Designing an antibody against a RelE/ParE family toxin

The target is a type II toxin-antitoxin system RelE/ParE family toxin: MKFDFHEEAEKEFFATIEYYEECQIGLGLRFSKEVYATIQRICEYPHAWSQIDPKTRRCLTTRFPYGILYRITENKILIMAVMNLFRKPGYWKNR

The starting antibody Fv, with each chain numbered sequentially: VH: EVKLVESGGGLVKPGGSLKLSCAASGFNFRFDFMSWVRQTPEKRLEWVVSIPPSGLTYYLDSVKGRFTVSRDNARNILYLQMTSLRSEDTAMYFCARTQIDDYDLSDRMDVWGAGTSVTVSS VL: DVLMTQTPLSLPVSLGDQASISCRSSQTILEDDDDFTLDWFLQKPGQSPKLLIYKVSNRFSGVPDRFSGSGSGTDFTLKISRVEAEDLGVYYCFQSDLTRYTFGGGTKLEIK

Nothing here was measured in an experiment: all structures and effects on binding are computational predictions.

What happens with heavy L105D, which puts an acid into CDR-H3? The starting design has no reliable placement on the target, so Leu105 has no known partners. The mutation is predicted to be harmful. The placement stays uncertain, leaving no contacts to explain why.

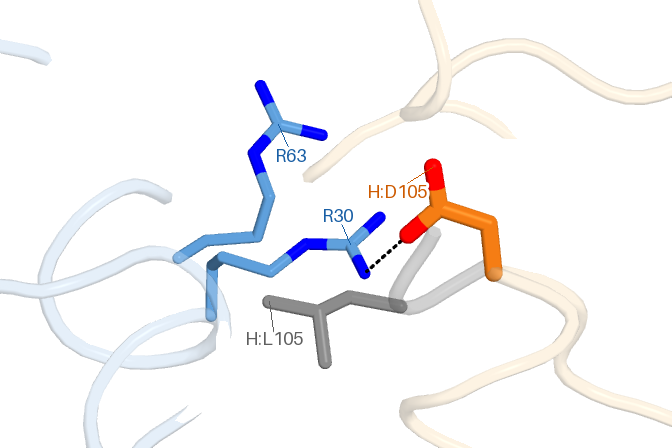
Heavy L105D near target Arg30 and Arg63, with the old binder laid onto the new pose, the old side chain in gray, the new in orange and target residues in blue. Dashes in these pictures mark polar contacts in a single prediction; only those that persist from model to model count as bonds in the text.

What about heavy L105V+D107G, which shrinks two residues in that loop? Neither Leu105 nor Asp107 has contacts we can trust. The pair is predicted to be harmful. The antibody still finds no settled position, and the two effects cannot be separated.

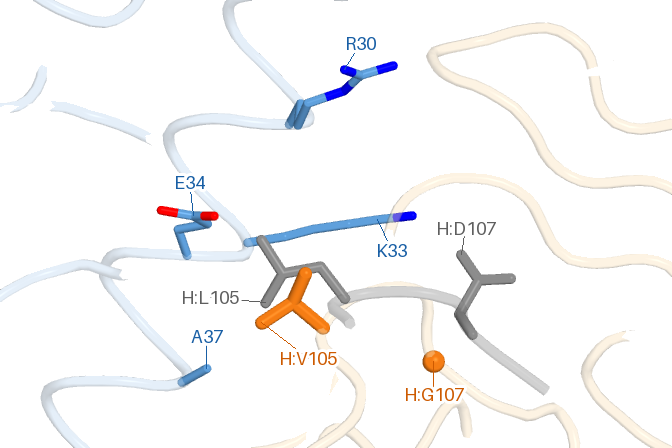
Heavy L105V+D107G with target Arg30, Lys33, Glu34 and Ala37.

How does a charge reversal, heavy D107K, fare? Asp107 again has no established partner. The prediction is that this is harmful, with no dependable structure to suggest a cause.

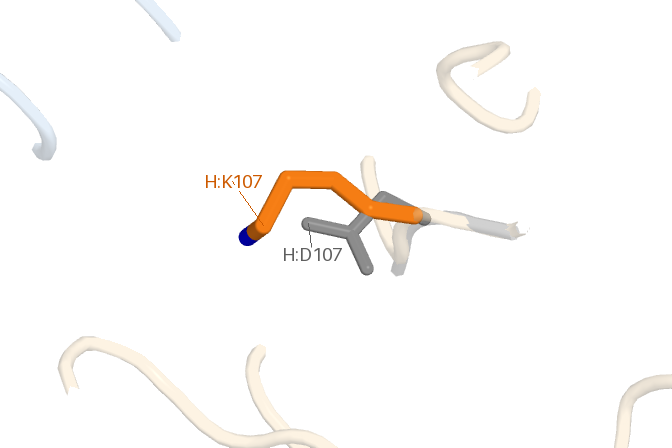
Heavy D107K, with the old binder laid onto the new pose and no target residue close enough to draw.

What does heavy Y58R do in CDR-H2? It swaps an aromatic ring, whose contacts are unknown, for a long, positive side chain. This is predicted to be harmful, and the binding mode remains unresolved.

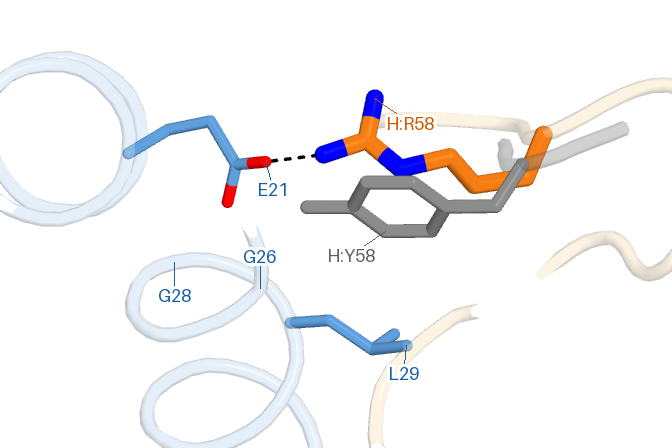
Heavy Y58R with target Glu21, Gly26, Gly28 and Leu29.

Does light D33P+D34G change anything? It removes two acids from CDR-L1, neither with an identifiable partner. The pair is predicted to be harmless, though it brings no gain or clearer placement. The starting design remains the incumbent, the best so far.

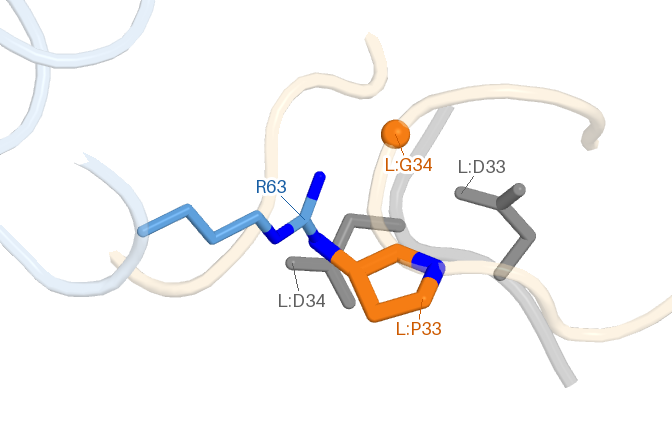
Light D33P+D34G near target Arg63, with the old binder laid onto the new pose.

How about lysine in CDR-H2, with heavy Y58K? What Tyr58 touches is still unknown. Like arginine, lysine is predicted to be harmful. This position may prefer a ring to a positive charge, but no trustworthy contacts are available to confirm it.

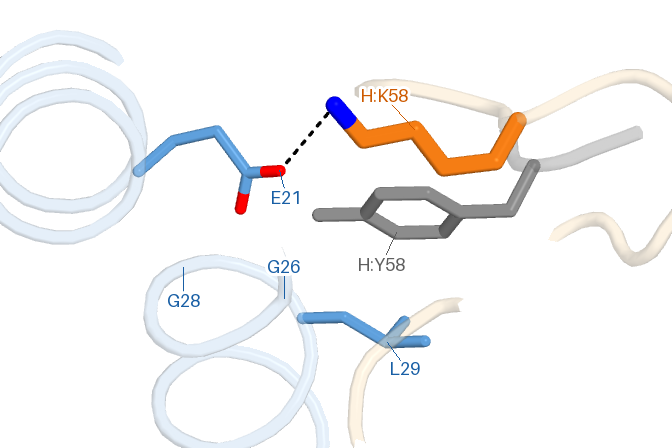
Heavy Y58K with target Glu21, Gly26, Gly28 and Leu29.

What comes of heavy Y58W+L105A, a larger ring in CDR-H2 and a smaller side chain in CDR-H3? Neither original residue has defined contacts. Together the mutations are predicted to be helpful, and this design becomes the incumbent.

A credible complex now emerges. Heavy Trp58 rests against target Leu29, and heavy Ala105 against target Lys33 and Glu34, all in one helix. The ring plausibly covers the hydrophobic leucine, while alanine may let the loop sit close. Since they arrive together, neither can take the credit alone.

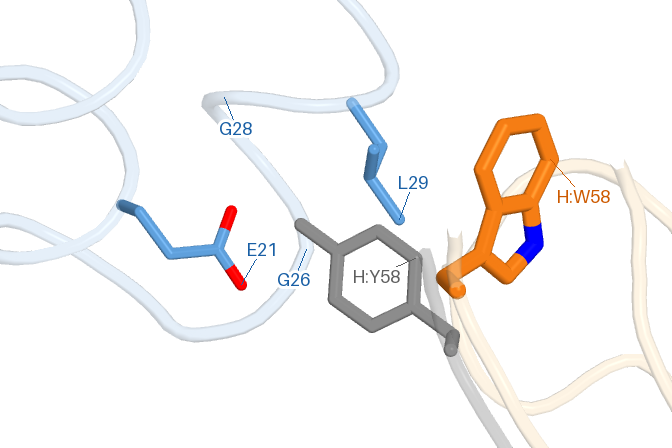
Heavy Y58W with target Glu21, Gly26, Gly28 and Leu29.

Does the charge in CDR-L3 matter, as tested by light D97N? Asp97 has no consistent contact with the target. Its replacement is predicted to be harmless, and the incumbent stays. Asn97 makes no lasting contact either. Light Asp35 gains a contact with target Arg30 while light Thr99 loses one with target Gly26, with no net benefit.

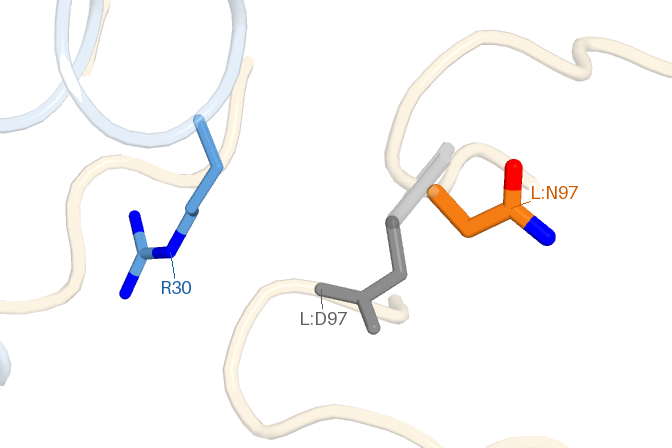
Light D97N with target Arg30.

What if heavy Y103G removes a ring from CDR-H3? Tyr103 lies against target Arg41 and forms a backbone hydrogen bond to target Thr62. The mutation is predicted to be very harmful, and the complex can no longer be modelled with confidence. Aromatic rings pack well against arginine, so glycine probably costs that support and may also loosen the loop.

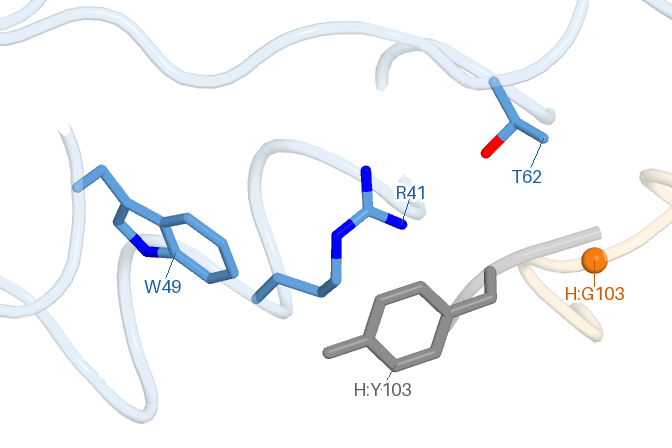
Heavy Y103G with target Arg41, Trp49 and Thr62.

What does a longer acid do in CDR-L1, with light D32E? Asp32 has no stable partner in this incumbent. The change is predicted to be harmless and is not kept. Glu32 finds no regular partner either, so the extra reach seems to buy nothing.

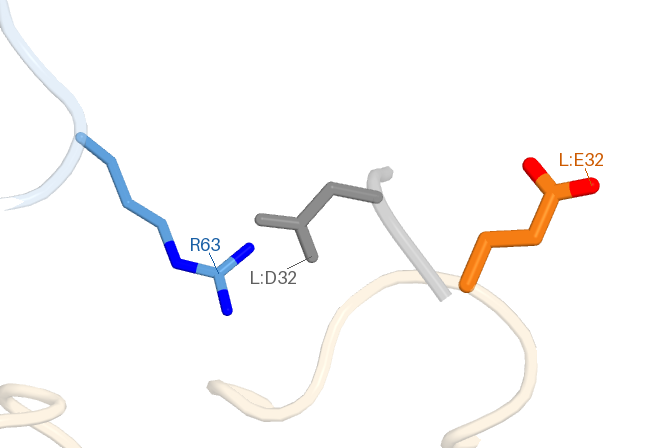
Light D32E with target Arg63.

And next door, what about light E31F? Glu31 only grazes target Gln24. Phenylalanine is predicted to be helpful, giving a new incumbent.

Light Phe31 packs against target Arg30 and Arg63, and heavy Trp58 picks up contacts with target Ile17 and Gly28. An acid might seem the natural partner for arginines, but the glutamate was not engaging them. A flat ring can lie along their side chains and interact with their positive charge, which may explain the gain.

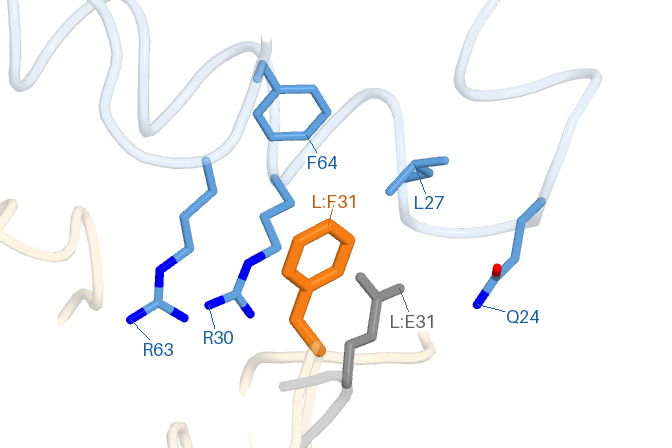
Light E31F with target Gln24, Leu27, Arg30, Arg63 and Phe64.

What follows from reversing a CDR-H3 charge with heavy D102K? Asp102 hydrogen-bonds to target Gln40, makes a backbone hydrogen bond to target Arg41, and sits near the like charge of target Glu44. The mutation is predicted to be very helpful, and this design takes over as the incumbent.

Lys102 keeps the backbone bond, packs along all three target residues and forms a salt bridge with Glu44. Turning repulsion into attraction is the likely reason, apparently outweighing the lost hydrogen bond to Gln40 and heavy Trp58's lost contact with target Ile17.

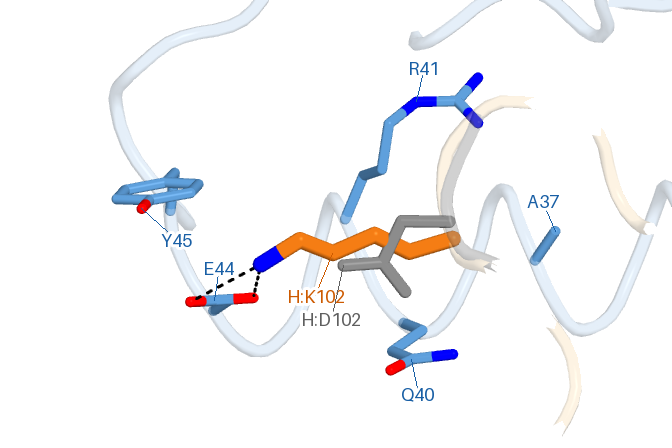
Heavy D102K with target Ala37, Gln40, Arg41, Glu44 and Tyr45.

What happens when heavy W58Y restores the original ring? Trp58 currently leans on target Leu29. The reversal is predicted to be harmless, so the incumbent keeps tryptophan. Tyr58 also covers Leu29, hydrogen-bonds to its backbone, and both touches and hydrogen-bonds to target Glu21. Either ring seems adequate in this background, and the extra hydrogen bonds bring no net gain.

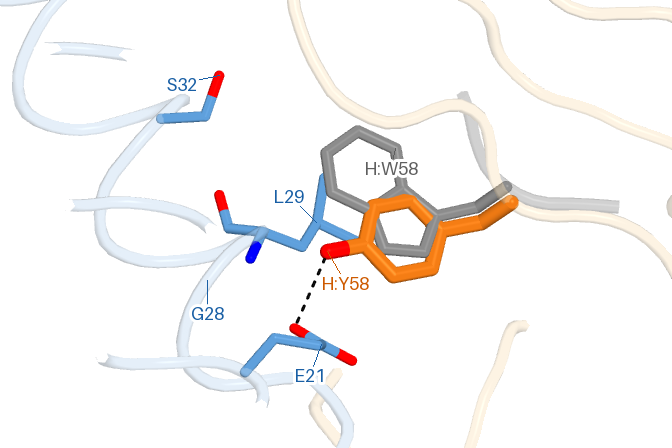
Heavy W58Y with target Glu21, Gly28, Leu29 and Ser32.

How does a small neutral residue fare in CDR-H3, with heavy D107S? Asp107 now lies against target Lys33 and forms a salt bridge with it. Serine is predicted to be very harmful.

Ser107 holds no contact with the target, and the antibody shifts. Heavy Phe31 loses target Cys43, while heavy Ile100 loses both its packing against target Ala37 and its backbone hydrogen bond to target Gln40. The salt bridge appears to anchor much more than its own corner of the interface.

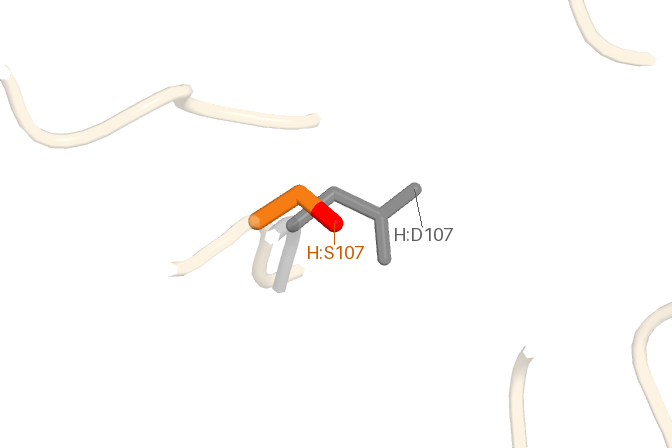
Heavy D107S, with the old binder laid onto the new pose and no target residue close enough to draw.

Does light D33N make a difference in CDR-L1? Asp33 has no persistent contact with the target. The swap is predicted to be harmless, leaving the incumbent in place. Asn33 is just as unengaged, which suggests the charge matters little.

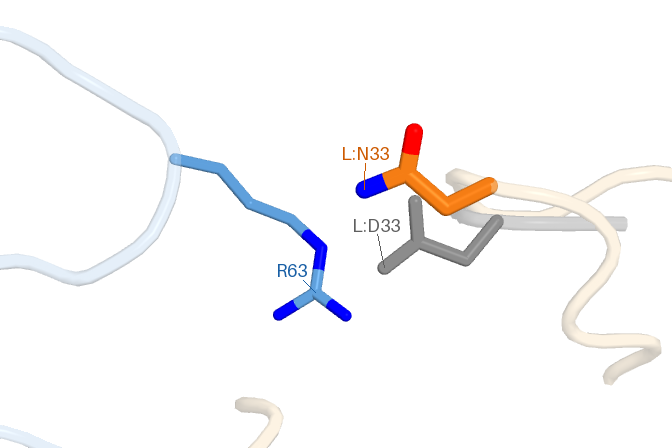
Light D33N with target Arg63.

What about a branched side chain there, with light D33T? It replaces the same unpartnered aspartate. Threonine is also predicted to be harmless and is not adopted. It makes no regular contact, consistent with a tolerant position outside the binding surface.

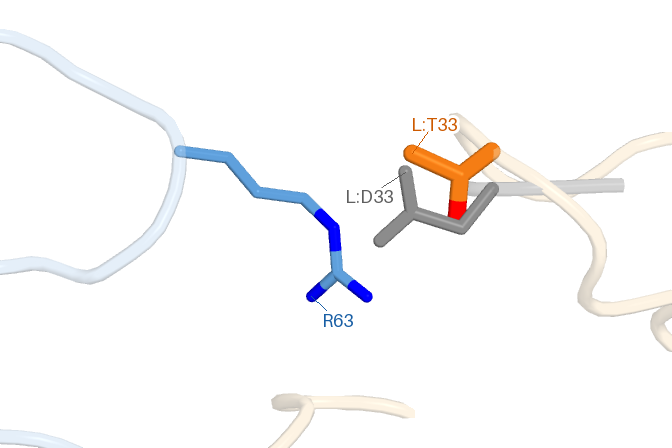
Light D33T with target Arg63.

What is the effect of heavy D107K+Y101F on the light chain's partner residue, that is, heavy D107K together with light Y101F? Heavy Asp107 makes its salt bridge to target Lys33, and light Tyr101 in CDR-L3 hydrogen-bonds to the same lysine. The combination is predicted to be very harmful, and no reliable complex remains. One mutation likely sets a positive charge against Lys33, while the other removes a hydroxyl that could bond to it. Their shares cannot be separated, though every design replacing Asp107 has fared worse.

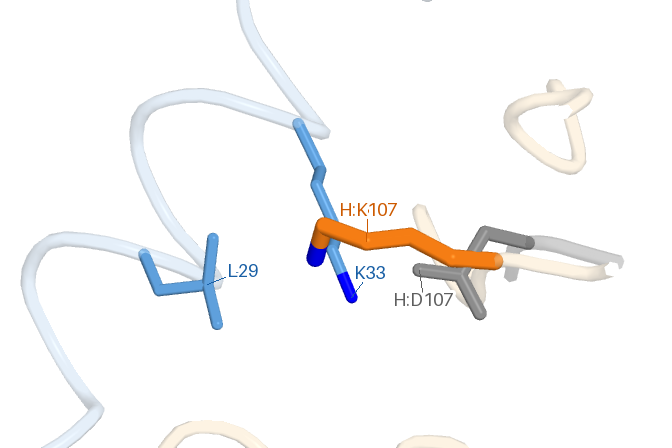
Heavy D107K with target Leu29 and Lys33, the variant laid onto the earlier design's pose.

The best design overall carries heavy Y58W+D102K+L105A and light E31F. It is predicted to be far better than the start, with moderate confidence in its interface: VH: EVKLVESGGGLVKPGGSLKLSCAASGFNFRFDFMSWVRQTPEKRLEWVVSIPPSGLTWYLDSVKGRFTVSRDNARNILYLQMTSLRSEDTAMYFCARTQIDKYDASDRMDVWGAGTSVTVSS VL: DVLMTQTPLSLPVSLGDQASISCRSSQTILFDDDDFTLDWFLQKPGQSPKLLIYKVSNRFSGVPDRFSGSGSGTDFTLKISRVEAEDLGVYYCFQSDLTRYTFGGGTKLEIK

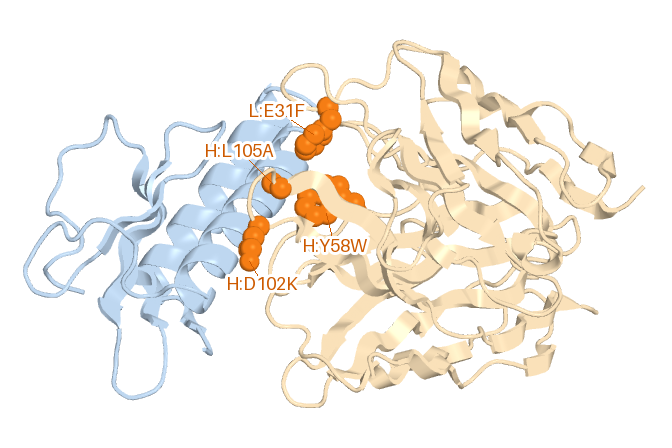
The whole final complex, with the target in pale blue, the binder in pale orange and side chains that differ from the start as orange spheres.

So what does this target want? The predictions favor a binder that follows the helix from target Leu29 to Glu44 and complements its charges one by one. That means an acid at heavy 107 for target Lys33 and a positive side chain at heavy 102 for target Glu44. Light Tyr101 also bonds to Lys33, though it was never changed alone.

They also favor rings: tyrosine at heavy 103 against target Arg41, phenylalanine at light 31 against target Arg30, and tryptophan or tyrosine at heavy 58 over target Leu29. Alanine at heavy 105 fits beside target Lys33 and Glu34, although its own contribution is unproven. In the final model, heavy Phe33, Pro53 and Ser54 gather around target Tyr36, and light Asp32 forms a salt bridge with target Arg63 that it lacked earlier.

The changes to avoid, by these predictions, are removing the acid at heavy 107, stripping heavy 103 to glycine and leaving an acid at heavy 102. On weaker evidence, positive charges at heavy 58 and an acid at heavy 105 are also disfavored. Light 33 and 97 tolerate the substitutions tried but offer no predicted gain.